Scientist: A phenylalanine right beside the N-terminus marks this site on bovine RPC8, a subunit of DNA-directed RNA polymerase III, and both helices of our 65-residue minibinder touch it.

The target is: MFVLVEMVDTVRIPPWQFERKLNDSIDEELNKKLANKVMYNVGLCICLFDITKLEDAYVFPGDGASHTKVHFRYVVFHPFLDEILIGKIKGCSPEGVHVSLGFFDDILIPPESLQQPAKFDEAEQVWVWEYETEEGAHDLYMDIGEEVRFRVVDESFVDTSPTGPSSAEAASSSEELPKKEAPYTLMGSISEPGLGLLSWWTSS

The starting binder is: GIRARIYGEDLGEEEMLKIKEEMYEVIKERVEKYKDSFLKASAKFYERMLEILKEEIEEIKRRRQ

Modelled complex:
Amino acid sequence: MFVLVEMVDTVRIPPWQFERKLNDSIDEELNKKLANKVMYNVGLCICLFDITKLEDAYVFPGDGASHTKVHFRYVVFHPFLDEILIGKIKGCSPEGVHVSLGFFDDILIPPESLQQPAKFDEAEQVWVWEYETEEGAHDLYMDIGEEVRFRVVDESFVDTSPTGPSSAEAASSSEELPKKEAPYTLMGSISEPGLGLLSWWTSS
Amino acid sequence: GIRARIYGEDLGEEEMLKIKEEMYEVIKERVEKYKDSFLKASAKFYERMLEILKEEIEEIKRRRQ
């Protein structure tokens, strides 16, 4: 789920920070740039882990700021494909079941990846597993707040530059409200035995 | 631009365990730093990450016997 990512970046330290310890200034500037932001094809950046190398600083004459090439490791949320995760149901829609990890909310379990047979209850806005036993049929509801165990089956990174050509084109089609695409999304599956709501299996 | 590469793709379980334990301590320090600040909502998110990391660490220890 969490990985270390080796990174190299040139960090600009403004002149009013020169009296501070260099590592503290670098930590602050890196976290301003990266923390809680999605890096394309890398994942959700969490926090600085450590600094592995500081190259020589250079003060650019016209700028007055210090520029240092920094080699560092960053804690990143990037689950592996087929990894089993536990989250909470955030809601249901016709597109499927929406799941949250608290710090990451862009997780969808599509209808075809639910336990089958599955039915969307339009009145209650909830997915239902129509489970049969020898004693009869049962309807198992996927309620908000329930813990769900799922397999990560796909991920998607999207360039979300708000003023990008695709964003501008979507906005120009104003009758179709522009869809805000999340920069990093996961697709989950619960169709296998033992996956789905934790409450489904807790009779053990 | 930033250049990025996943660290330790070929590390053994022992090295991965130590890295996850170090991640736990780094994130725990940030929880303590921010729990009483304007970032207390972020501290709650870090606490969830600590729970997940702790479970991963215990899982690796169980597999190592």
């Amino acid at each position: 789920m969490f990985v270390l990512v080796e990174m190299v970046d040139t960090v600009r330290i403004p002149p009013w920070q020169f009296e501070r310890k260099l590592n503290d200034s670098i930590d602050e500037e890196l976290n301003k740039k990266l923390a809680n932001k999605v890096m394309y094809n890398v994942g959700l950046c969490i926090c600085l882990f450590d600094i592995t190398k500081l190259e020589d600083a250079y003060v650019f004459p016209g700028d007055g700021a210090s520029h240092t090439k920094v080699h560092f490791r960053y804690v990143v949320f990037h689950p592996f494909l087929d990894e089993i995760l536990i989250g909470k149901i955030k809601g249901c829609s016709p597109e499927g079941v929406h799941v949250s990890l608290g710090f990451f909310d862009d997780i969808l379990i599509p209808p075809e990846s639910l336990q089958q047979p599955a039915k969307f209850d339009e009145a209650e806005q909830v997915w239902v597993w129509e489970y049969e036993t020898e004693e009869g049929a049962h309807d198992l509801y996927m309620d908000i707040g329930e813990e769900v165990r799922f397999r990560v089956v796909d991920e998607s990174f999207v360039d979300t530059s708000p003023t990008g050509p695709s964003s501008a084109e979507a906005a120009s089609s104003s009758e179709e409200l522009p869809k805000k695409e999340a920069p990093y999304t996961l697709m989950g599956s619960i169709s296998e035995p033992g996956l789905g709501l934790l409450s489904w299996w807790t009779s053990s | 631009g930033i250049r990025a590469r996943i660290y330790g793709e070929d590390l053994g379980e022992e090295e991965m365990l130590k890295i996850k334990e170090e991640m736990y301590e780094v994130i725990k320090e940030r929880v303590e730093k921010y729990k009483d600040s304007f970032l207390k909502a972020s501290a709650k998110f870090y606490e969830r990450m600590l729970e997940i990391l702790k479970e991963e660490i215990e899982e690796i220890k169980r597999r190592r016997q």

How do they fit together?

Colleague: All the structures and binding effects here come from computation, and none from experiment. That phenylalanine is target F2. The binder's strand pairs with the target backbone at L4, E6 and V8, its first helix covers target F49, and its second reaches target F103. Each trial is compared with the parent, the best design up to that point.

Scientist: What does R3K do in the binder's strand?

Colleague: Predicted binding is unchanged, and the parent stays. Arginine and lysine both make a backbone hydrogen bond with target V8, which needs no particular side chain.

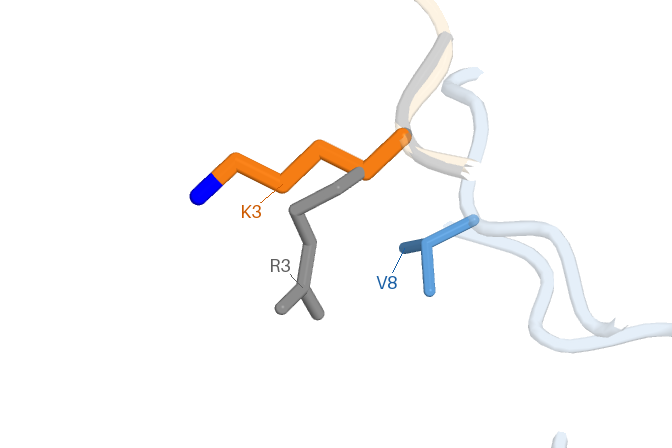
Binder edit R3K beside target V8, with the old side chain gray, the new one orange and target residues blue. Dashes in these pictures mark polar contacts in a single prediction; the text counts only contacts that most of the models share.

Scientist: And an aromatic ring there, R3Y?

Colleague: It scores about level with the parent, so R3 remains. The backbone bond to target V8 survives again, suggesting that this position needs no positive charge.

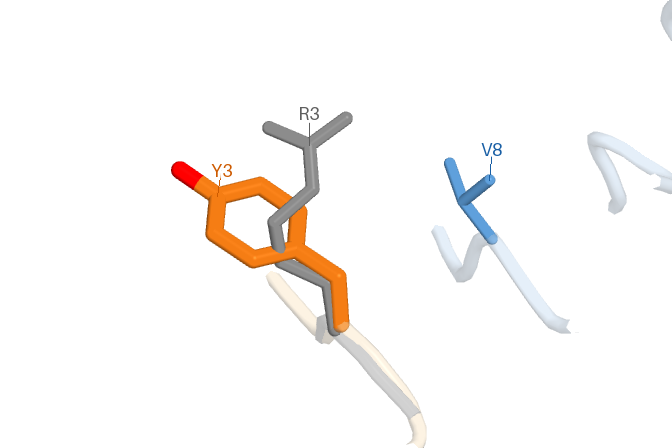
Binder edit R3Y beside target V8.

Scientist: What about I6M/L53I, in the strand and second helix?

Colleague: That brings a slight predicted gain and becomes the parent. Binder I6 only grazes the target, whereas M6 rests against target V5, V42 and H78. Position 53 touches target F2 with either side chain. Methionine's longer, flexible chain may fill the space better, but the two edits aren't tested separately.

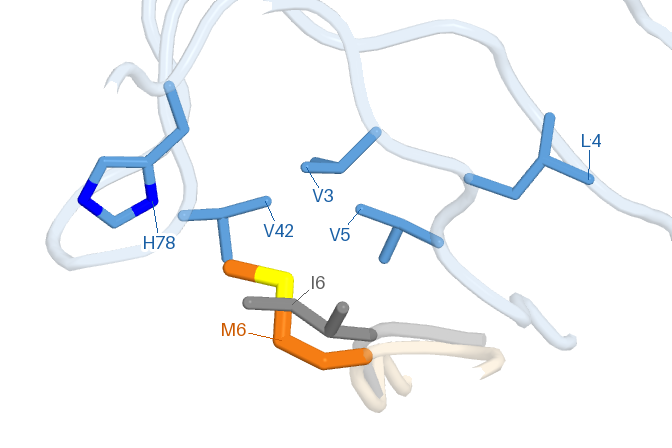
Binder edit I6M with target V3, L4, V5, V42 and H78.

Scientist: How does L11W/I19V fare, in a loop and the first helix?

Colleague: Computed binding goes down, and neither edit is kept. Binder position 11 has no lasting target contact before or after, while 19 still touches target L4. Elsewhere, hydrogen bonds from binder Y7 to target R73 and binder K20 to target F2 disappear, though other contacts form. The smaller valine may cover L4 less well, but the tryptophan could also be responsible.

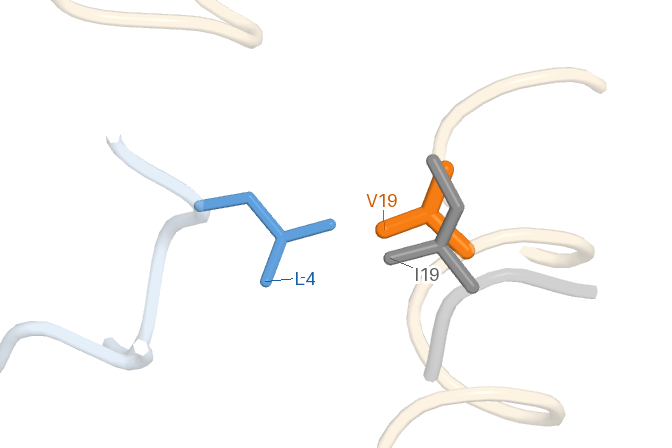
Binder edit I19V beside target L4.

Scientist: Just past the strand, what happens with Y7I?

Colleague: Predicted binding hardly moves, so Y7 stays. Isoleucine keeps the backbone bond to target L4 and still lies against target L4, E6 and R73. It cannot make tyrosine's hydrogen bond to R73, which suggests that bond adds little.

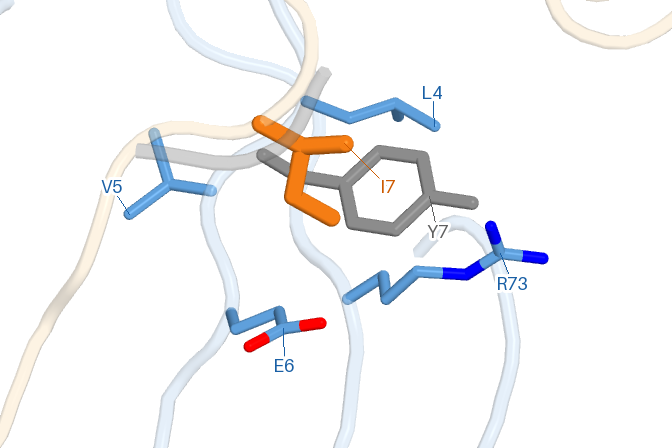
Binder edit Y7I with target L4, V5, E6 and R73.

Scientist: And Y24R/R30F, both in the first helix?

Colleague: Predicted binding is stronger, and both edits carry forward. Binder position 24 makes no stable contact either way. R30 forms a salt bridge with target D27 and touches C47, while F30 lays its ring against target N31, A35 and C47. Target D27 finds new partners, a salt bridge with binder K33 and a hydrogen bond with binder Y34. The design plausibly gains packing while keeping that acid satisfied, although the credit belongs to the pair.

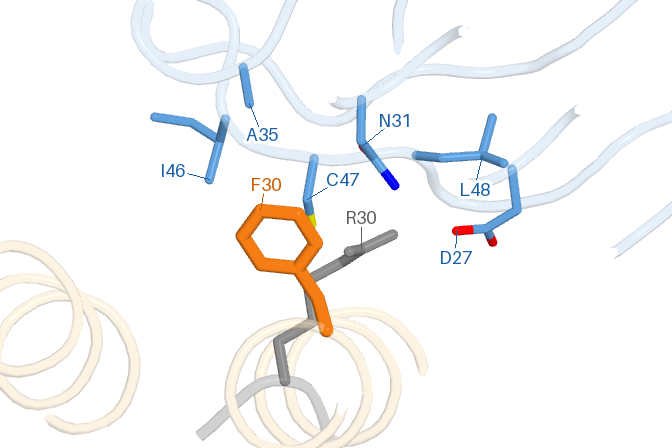
Binder edit R30F with target D27, N31, A35, I46, C47 and L48.

Scientist: What does V26F do, one helical turn away?

Colleague: It causes a large predicted loss and is dropped. Binder V26 sits against target F49, but with phenylalanine the binder can't be placed reliably, so there are no new contacts to read. The ring is probably too bulky for the space valine occupies.

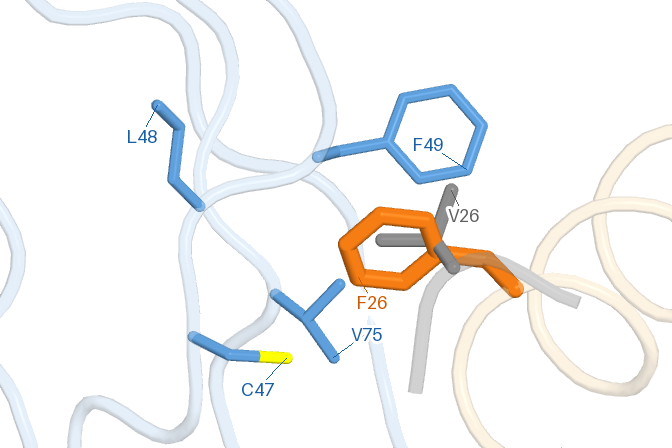
Binder edit V26F with target C47, L48, F49 and V75.

Scientist: How about A4Y/M23F, in the strand and first helix?

Colleague: Computed binding is about the same, and the parent stands. Binder F23 touches the same hydrophobic patch as M23: target F2, V3, L4, F49 and V75. Where A4 only brushes the surface, Y4 meets target V5 and V42 and hydrogen-bonds to the backbones of target E6 and N41. However, binder I2 loses target K33 and L34, and binder R3 shifts its backbone bond from target V8 to M7. These changes may cancel out.

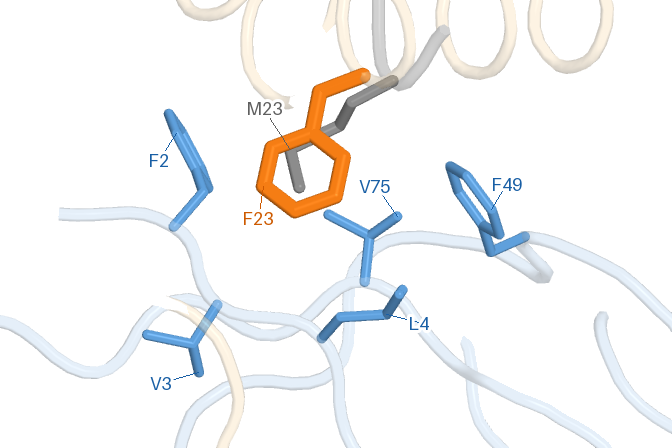
Binder edit M23F with target F2, V3, L4, F49 and V75.

Scientist: Back at position 7, what about Y7W?

Colleague: It scores above the parent and replaces it. Tryptophan keeps the backbone bond to target L4 and the packing against target L4, E6 and R73, without the hydrogen bond to R73. Since isoleucine only matches tyrosine, the likely advantage is the broad indole ring, which can cover more of the leucine and of the carbon chains of those charged residues.

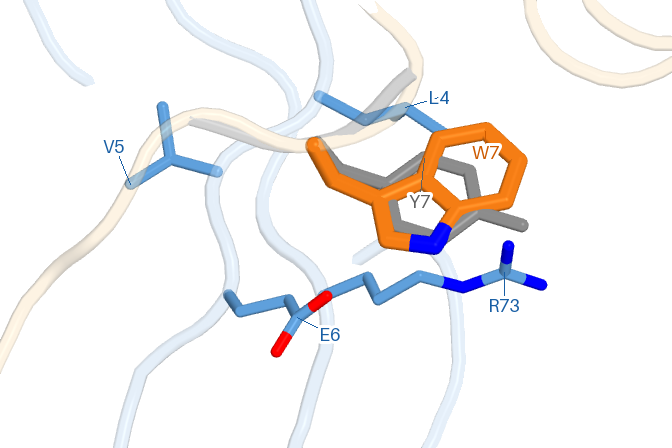
Binder edit Y7W with target L4, V5, E6 and R73.

Scientist: What comes of E22M in the first helix?

Colleague: Predicted binding is far weaker, so E22 is retained. The glutamate lies against target F49, and with methionine no dependable binding arrangement emerges. A nonpolar side chain would seem to suit an aromatic neighbour, so the contacts don't explain this result.

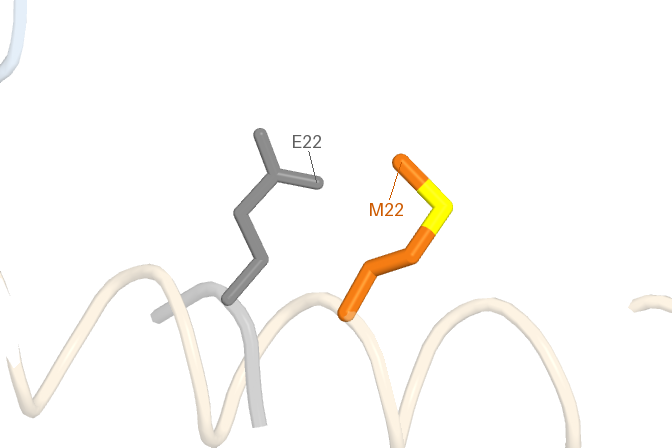
Binder edit E22M, with the old binder overlaid on the new pose and no target residue near enough to draw.

Scientist: And I52H in the second helix?

Colleague: Computed binding goes up slightly, making this the parent. Binder I52 touches target M1 and F103. Histidine keeps both, adds target L101 and hydrogen-bonds to its backbone. A ring that can both pack and hydrogen-bond seems suited to this loop, where backbone is accessible among nonpolar side chains.

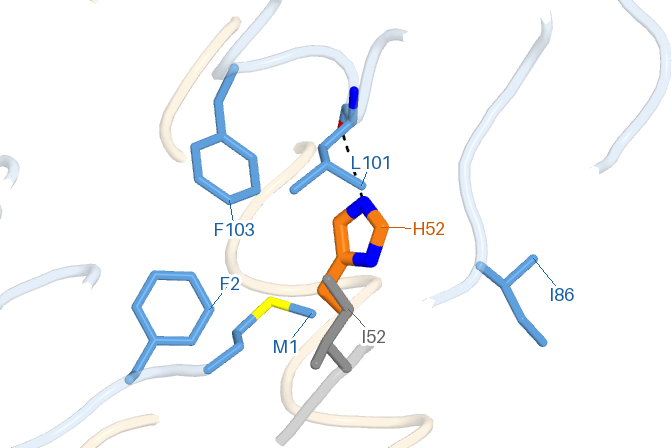
Binder edit I52H with target M1, F2, I86, L101 and F103.

Scientist: What does W7I do to this parent?

Colleague: Predicted binding is reduced, and W7 stays. Isoleucine holds the backbone bond and still touches target L4 and E6, but here it no longer reaches R73. That fits the idea that tryptophan helps by covering more surface than either isoleucine or tyrosine.

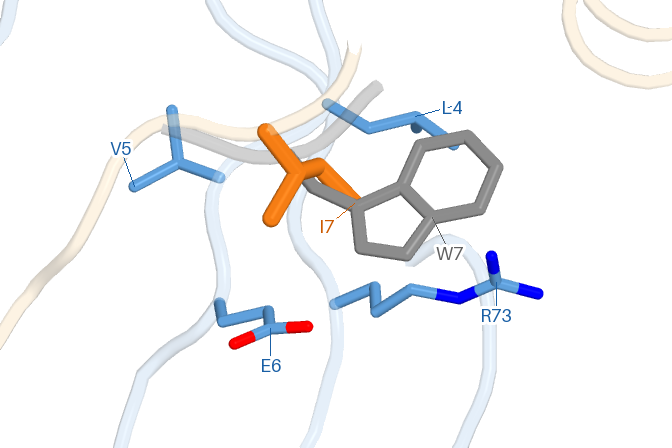
Binder edit W7I with target L4, V5, E6 and R73.

Scientist: How does R3Y/F45I do, in the strand and second helix?

Colleague: There is no clear predicted gain or loss, so neither is kept. Binder Y3 retains the backbone bond to target V8 and now leans on that residue too, while I45 touches target F103 as F45 does. The salt bridge from binder K33 to target D27 disappears. With R3Y alone also neutral in an earlier parent, position 45 may not need a ring.

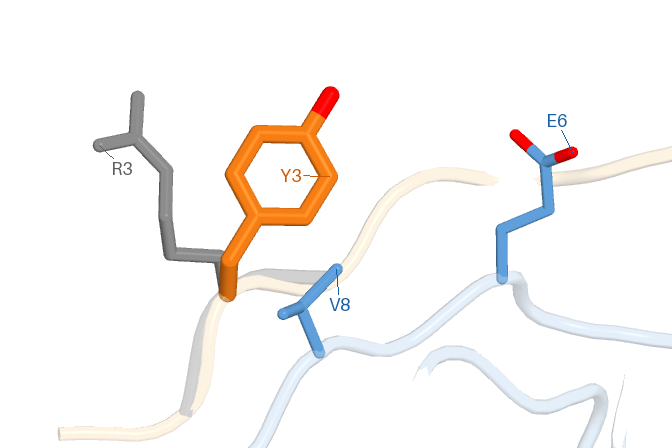
Binder edit R3Y with target E6 and V8.

Scientist: And F38L, in the loop between the helices?

Colleague: That scores below the parent and is set aside. Binder F38 rests on target N31 and K32, whereas leucine finds no lasting contact. Binder Y34 also loses its hold on target E28, and binder Y46 its hydrogen bond to the backbone of target I46. The ring may help seat this whole end of the binder.

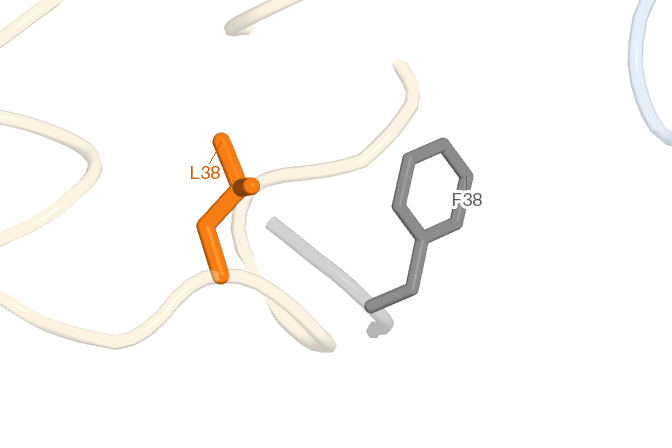
Binder edit F38L, with the old binder overlaid on the new pose and no target residue near enough to draw.

Scientist: Which design is best overall?

Colleague: The one carrying I6M/Y7W/Y24R/R30F/I52H/L53I. Its predicted binding is far stronger than the starting binder's, and its interface is modelled with confidence.

Its sequence is: GIRARMWGEDLGEEEMLKIKEEMREVIKEFVEKYKDSFLKASAKFYERMLEHIKEEIEEIKRRRQ

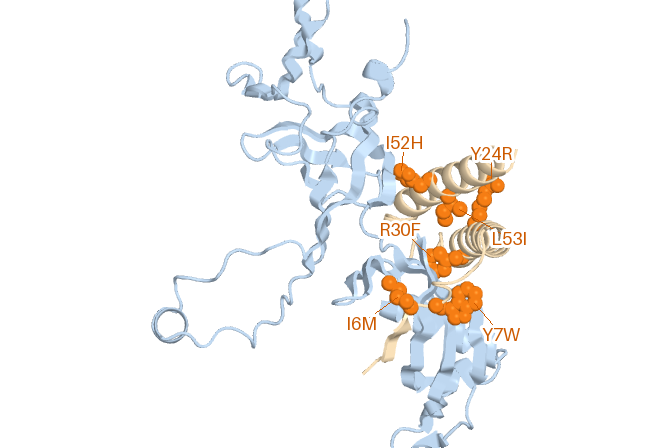
The final complex, with the target pale blue, the binder pale orange and side chains that differ from the start as orange spheres.

Scientist: So what does this target want from a binder?

Colleague: The predictions favor backbone pairing along target L4, E6 and V8, surrounded by well-fitted nonpolar side chains. Binder I2, I19, M23 and M49 supply hydrophobic contacts from the outset, with the last two flanking target F2. Position 3 accepts arginine, lysine or tyrosine, while position 7 does best with tryptophan across target L4, E6 and R73.

They also favor phenylalanine at binder position 38, against the target helix, and slightly favor histidine at 52, near the backbone of target L101. Binder M6 and F30 add packing, though each one's predicted gain is shared with a companion edit.

Around target F49, the predictions favor keeping the binder's small V26 and its E22, since V26F and E22M bring the largest predicted losses. They also argue against L11W/I19V, and against trading the rings of binder W7 and F38 for smaller aliphatic side chains.